Side-chain swaps in a minibinder against a Nannocystis protein

A methionine on a helix of the target, a putative polyhydroxyalkanoic acid system protein from Nannocystis, sits among leucines, a proline and aromatic residues, with lysines and a threonine-bearing loop nearby. An 83-residue minibinder meets this site with its second and third helices. All structures and binding outcomes here are computed from modeled interfaces, and none is measured.

Target sequence: MPKINLSRNHSLEPAVIKERITTLGAKLQEKYQAKTSWADDRTLNVKGTGVEGKLVISDNKVDVNLDLGFMLTPLKGKIEETLGKELEKLTAAS

Starting binder: DEEEEEEENELRALFIVLRAVEELLDVLEERGGNDKARKLRAVLEIIIRALRNGKISVKEAVNLLMILLFFLLEELEEEEEED

Folding the sequences together gives this model.
């Protein structure tokens, strides 16, 4: 099963980064037909036919660990690129 | 009954999304996006083969095709910006 593992540093307050990751979760739901749900204040679970895994918030970084359905293997590079750009944007100090 | 009606709706959704995916792939190729379309057609073929072989359900196939559809829409948007 193809895997996407991304990590980005952040220096945002907990409420701010949680709000931004919530926004990313909504985009994942729309684009990947996946359900998201918070397991706790720091872990957003992602479950769907083509994408499943979690987004984990730490004090100074965010980790994205997703498994791709085998059928999406040709798209792994594009998915990883897109998520990386989104995560970079969401973790940037503004 | 509700179970049989849901299955018919899933098949109807499959047909609609599959047609939309094929039409947008044709558009992408017409605009010179052949390399991008090739990857997306490969995904389509894998999904259809898995469905025909009973490895995924109709509902699962629809979900995967919807993902593919969003990628197609994104690629078409990028092609317009280059022009």
């Amino acid at each position: 099963m193809p895997k996407i593992n991304l990590s980005r540093n952040h220096s945002l307050e907990p409420a701010v980064i949680k709000e931004r990751i919530t926004t990313l979760g909504a985009k994942l739901q729309e684009k990947y037909q996946a359900k998201t749900s918070w397991a706790d204040d720091r872990t957003l679970n992602v479950k769907g036919t083509g994408v499943e895994g979690k987004l984990v918030i730490s004090d100074n970084k965010v980790d994205v660990n997703l498994d791709l359905g085998f059928m999406l293997t040709p798209l792994k590079g594009k998915i990883e690129e897109t998520l990386g750009k989104e995560l970079e944007k969401l973790t940037a100090a503004s | 009954d509700e179970e049989e009606e849901e299955e018919e709706n899933e098949l109807r959704a499959l047909f609609i999304v599959l047609r939309a995916v094929e039409e947008l792939l044709d558009v992408l190729e017409e605009r010179g996006g052949n390399d991008k379309a090739r990857k997306l057609r490969a995904v389509l073929e894998i999904i259809i083969r898995a469905l025909r072989n009973g490895k995924i359900s109709v509902k699962e196939a629809v979900n995967l095709l919807m993902i593919l559809l969003f990628f197609l829409l994104e690629e078409l948007e990028e092609e317009e910006e280059e022009d």

Swaps always refer to the binder. Each mutant is compared with the parent sequence, meaning the best design up to that point.

For L64T, the prediction is sharply reduced binding. On helix 3, L64 rests against target T49, M71 and L72, whereas the mutant has no reliable modeled pose. Threonine is shorter and more polar, and probably leaves this largely nonpolar space underfilled.

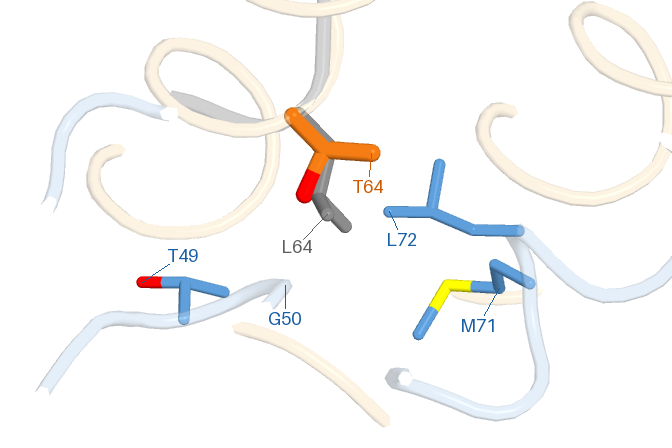
L64T is overlaid on the parent pose near target T49, M71 and L72, with the old side chain gray, the new one orange and target residues blue. Throughout, dashed lines are the polar contacts of just the one model drawn; a bond that most other predictions lack is treated as absent in the text.

In this binder, I46L boosts predicted binding. Both side chains touch target M71 and P74 from helix 2, so the contacts do not explain the gain, though leucine's different branching may fit better. I46L enters the parent sequence.

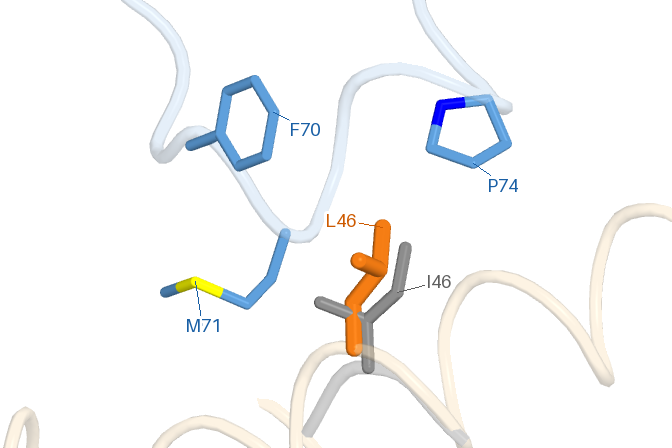
I46L is shown with target F70, M71 and P74.

The computed verdict on V43Y+I47K is a severely impaired binder. In the parent, helix 2 places V43 against target P74 and L75, and I47 against target M71. The mutant cannot be placed with confidence. A bulky ring, a charge beside the methionine, or both could be responsible.

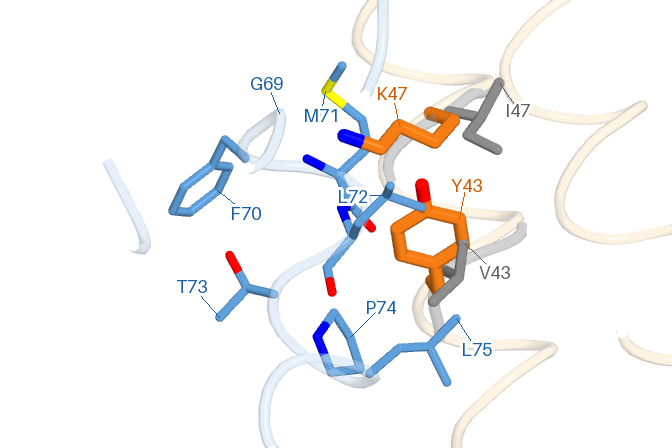
V43Y+I47K is overlaid on the parent pose near target M71, P74 and L75.

Taken together, E60L+E74L appears to disfavor binding strongly in the model. On helix 3, E60 lies against target T49 and E74 forms a salt bridge with target K31. Leucines offer no polar interactions at either site, and no dependable pose emerges, but the two effects cannot be separated.

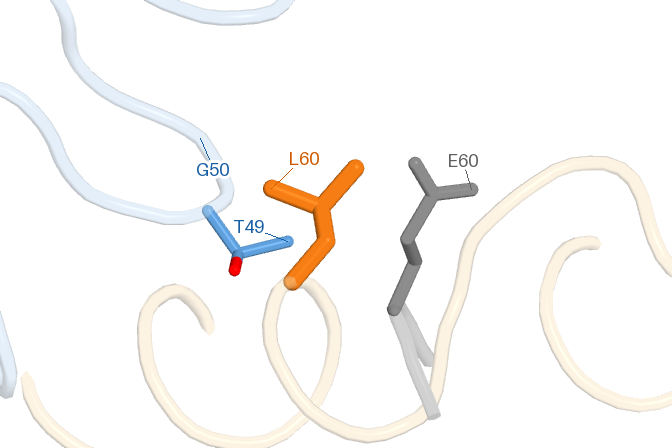
E60L is shown with target T49 and G50.

In a word, I47V+E78Q is predicted to be neutral. Valine keeps the contact with target M71, while glutamine on helix 3 gives up the salt bridge to target K78 and only grazes it. Both changes seem tolerable, but neither is carried forward.

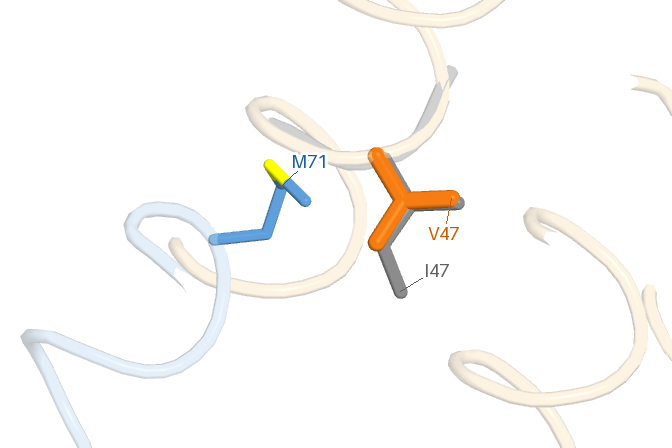
I47V is shown with target M71.

For L64F, the predicted call is much weaker binding. The ring keeps the parent's contacts with target T49 and M71 and also reaches target G50 and L72. Elsewhere, binder E75 gains a salt bridge to target K78, but binder L40 loses target L75 and binder F71 loses target K31. An oversized side chain may shift the interface, so position 64 seems to need leucine's intermediate size.

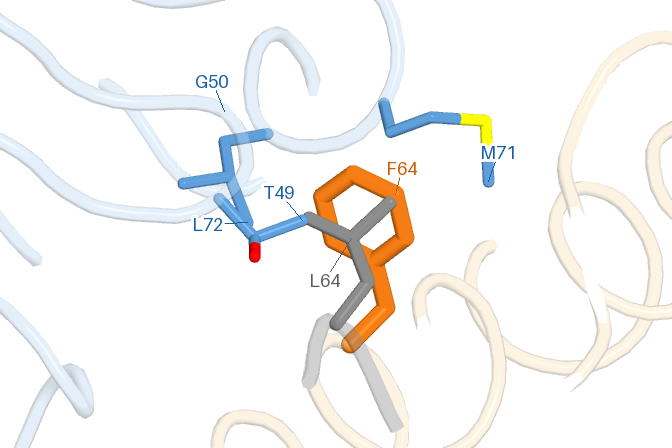
L64F is shown with target T49, G50, M71 and L72.

E78D leaves predicted binding essentially unaltered, and the parent stands. Aspartate retains the charge but scarcely reaches target K78. As with glutamine, losing this salt bridge seems to cost little, perhaps because water competes for both partners.

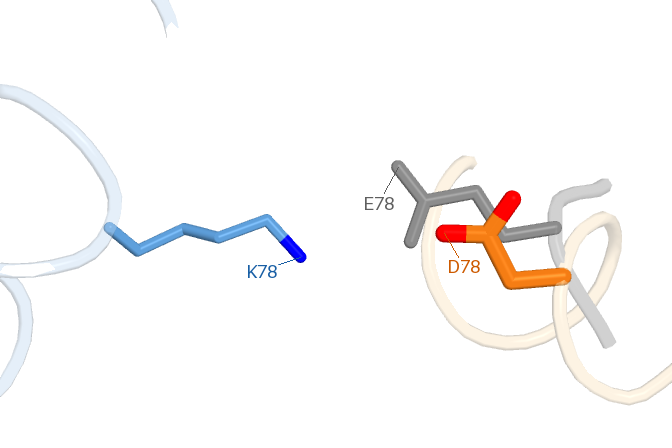
E78D is shown with target K78.

The E74K mutant is modeled as a heavily impaired binder. A positive charge replaces the glutamate that pairs with target K31, and no credible pose remains. Repulsion from the target's nearby lysines is a plausible cause.

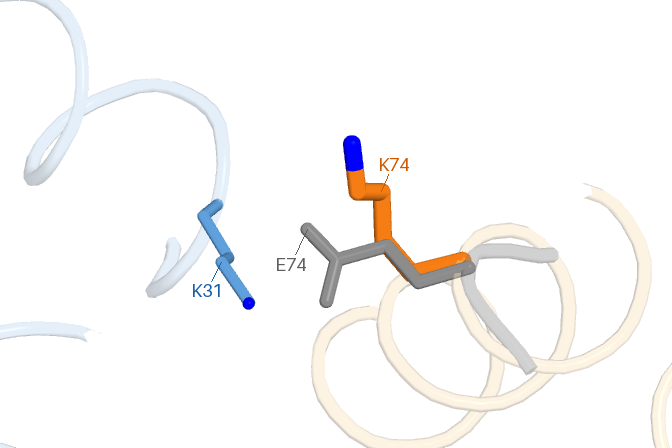
E74K is overlaid on the parent pose near target K31.

As a pair, V43S+E60D appears to favor binding in the prediction. S43 preserves valine's contacts with target P74 and L75 and adds a hydrogen bond to the backbone of target M71. D60 stays against target T49 and now hydrogen-bonds to it. Binder K39, N63 and E75 also gain contacts with target P74, Q33 and K78, respectively. Short polar side chains may suit both spots, though neither swap is tested alone. Both join the parent sequence.

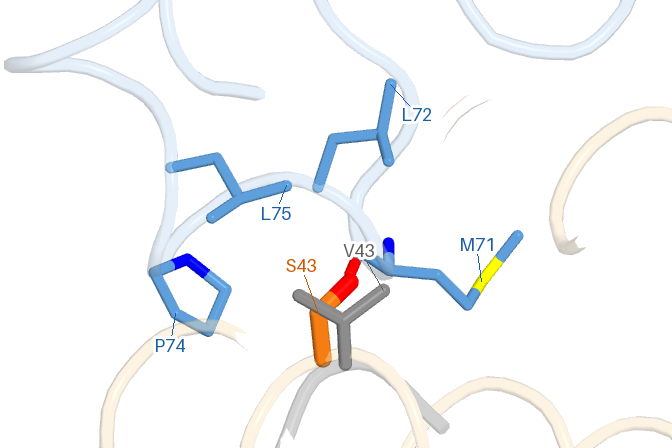
V43S is shown with target M71, L72, P74 and L75.

The computed result for L46V+I47F is much worse. In the parent, L46 spans target F70, M71 and P74, and I47 adjoins the same methionine. The mutant's pose is unreliable. Valine may fall short, phenylalanine may crowd the methionine, or both.

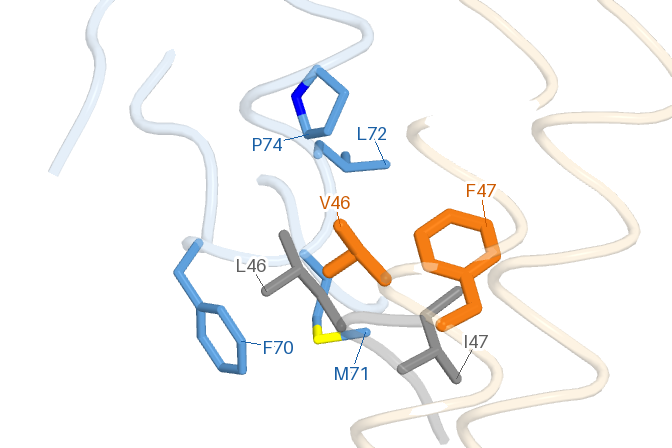
L46V+I47F is shown with target F70, M71, L72 and P74.

For F71L+E74S, the prediction is enhanced binding. On helix 3, binder F71 touches target K31, Y32, L75, K78 and I79, of which leucine keeps only L75 and I79. S74 trades the salt bridge with target K31 for a hydrogen bond to target K78, so that bridge is dispensable here. Binder L68, F70 and E75 gain packing against target L75, Y32 and K78, respectively. The smaller pair may let the helix settle more snugly, and both swaps are carried forward.

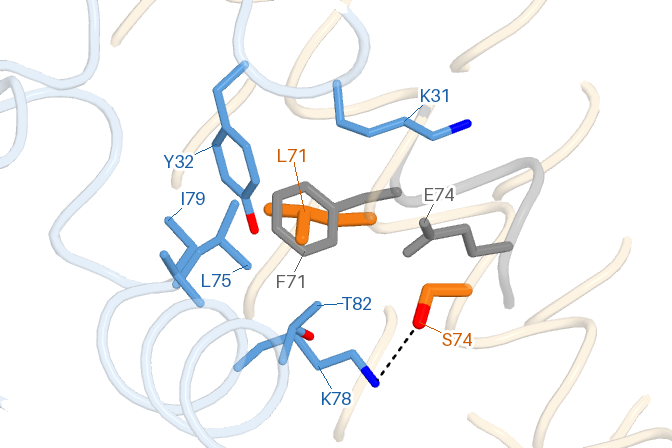
F71L+E74S is shown with target K31, Y32, L75, K78 and I79.

In this background, D60E+E78I makes little difference to predicted binding. E60 still touches target T49 but loses the hydrogen bond. I78 has no lasting target contact, which removes both the attraction to target K78 and a like-charge approach to target E81. These effects may be small or may cancel, and the parent is retained.

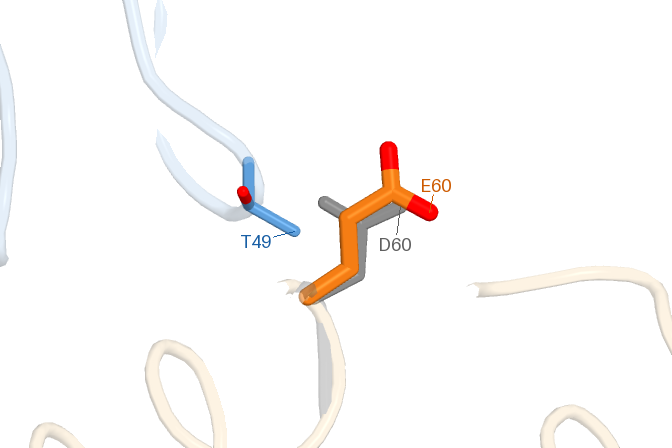
D60E is shown with target T49.

The modeled verdict on L46R+I47T is an impaired binder. Arginine maintains leucine's contacts with target F70, M71 and P74 and hydrogen-bonds to the backbone of target F70, while threonine nearly loses target M71. Binder E78 gains a salt bridge to target K85. The new polar interactions apparently fail to offset a less hydrophobic cover for the methionine.

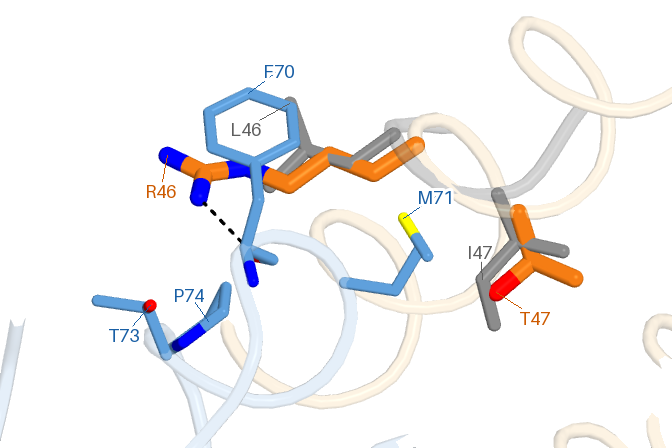
L46R+I47T is shown with target F70, M71 and P74.

In combination, L68T+F70I appears to disfavor predicted binding strongly. On helix 3, T68 makes only slight contact with target L75, where leucine packs. Binder F70 spans target K31, Y32 and T82, but isoleucine keeps only Y32. Binder N63 and M66 both leave target Q33, with N63 hydrogen-bonding to target T49 instead. Lost nonpolar surface at either swapped position could account for the decline.

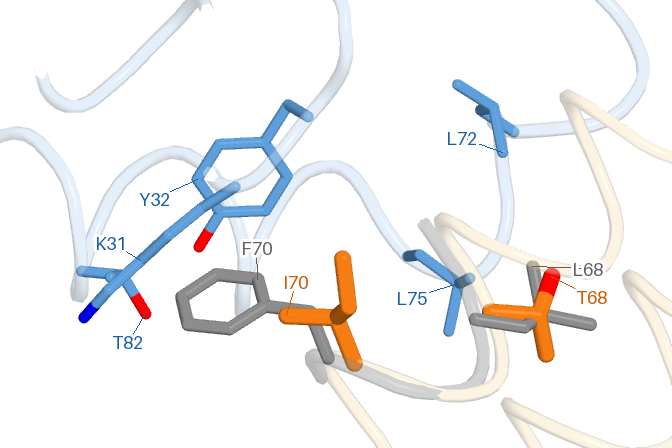
L68T+F70I is shown with target K31, Y32, L75 and T82.

Put briefly, F70L is predicted to be considerably worse. Leucine retains target K31 but loses target Y32 and T82, and binder N63 again leaves target Q33. This single swap suggests that the broad aromatic ring matters, which also fits the isoleucine mutant.

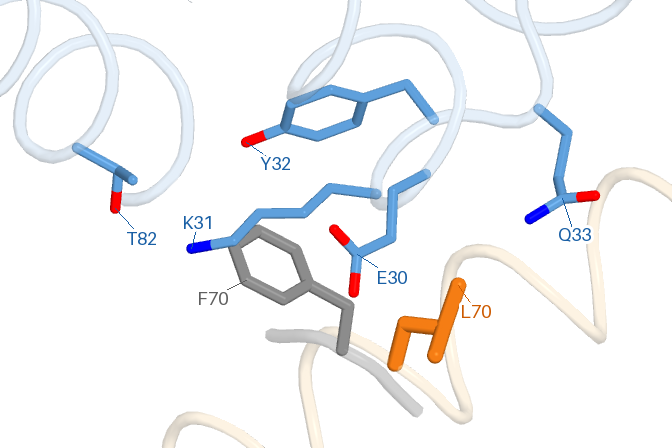
F70L is shown with target K31, Y32, Q33 and T82.

For I47Y+M66S, the computed call is greatly reduced binding. Tyrosine stays against target M71 and hydrogen-bonds to its backbone, and S66 on helix 3 still touches target Q33. Binder N63 and L71 gain contacts with target T49 and K78, respectively. However, binder S43 loses its backbone hydrogen bond, and binder L40 and A42 lose target L75 and P74. The ring may displace helix 2, although M66S could also contribute.

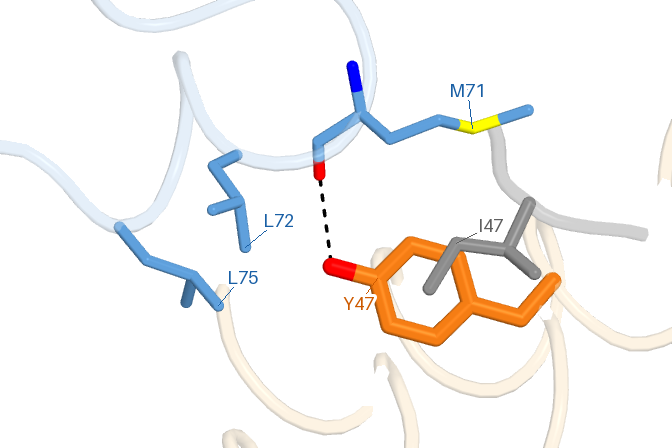
I47Y is shown with target M71, L72 and L75.

The best design overall carries V43S+I46L+E60D+F71L+E74S. It has a confidently modeled interface and is predicted to bind far better than the starting binder.

Final binder: DEEEEEEENELRALFIVLRAVEELLDVLEERGGNDKARKLRASLELIIRALRNGKISVKDAVNLLMILLFLLLSELEEEEEED

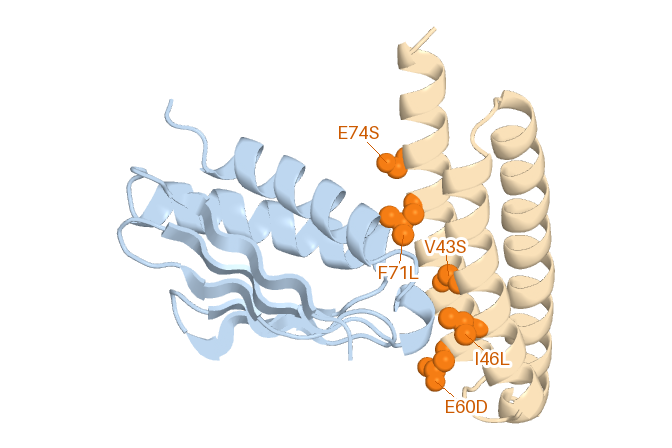
The final complex shows the target in pale blue, the binder in pale orange and the side chains that differ from the start as orange spheres.

For this target, the predictions favor medium-sized aliphatic side chains around its M71, L72, P74 and L75: leucine at binder positions 46 and 64, and isoleucine or valine at 47. Binder L40, I67, L68 and L71 extend this nonpolar face, though 40 and 67 are never varied. Binder position 70 prefers phenylalanine against target K31, Y32 and T82. Small hydrogen-bonding residues fare well in paired swaps, with serine at 43 meeting the backbone of target M71 and serine at 74 meeting target K78. Position 60 appears to accept either acid beside target T49, and position 78 is permissive.

The predictions argue against threonine or phenylalanine at binder position 64, a smaller aliphatic residue at 70, and lysine at 74. On the evidence of paired swaps only, they also discourage rings at 43 or 47, charged or polar residues at 46 and 47, threonine at 68, and leucines at 60 and 74 together.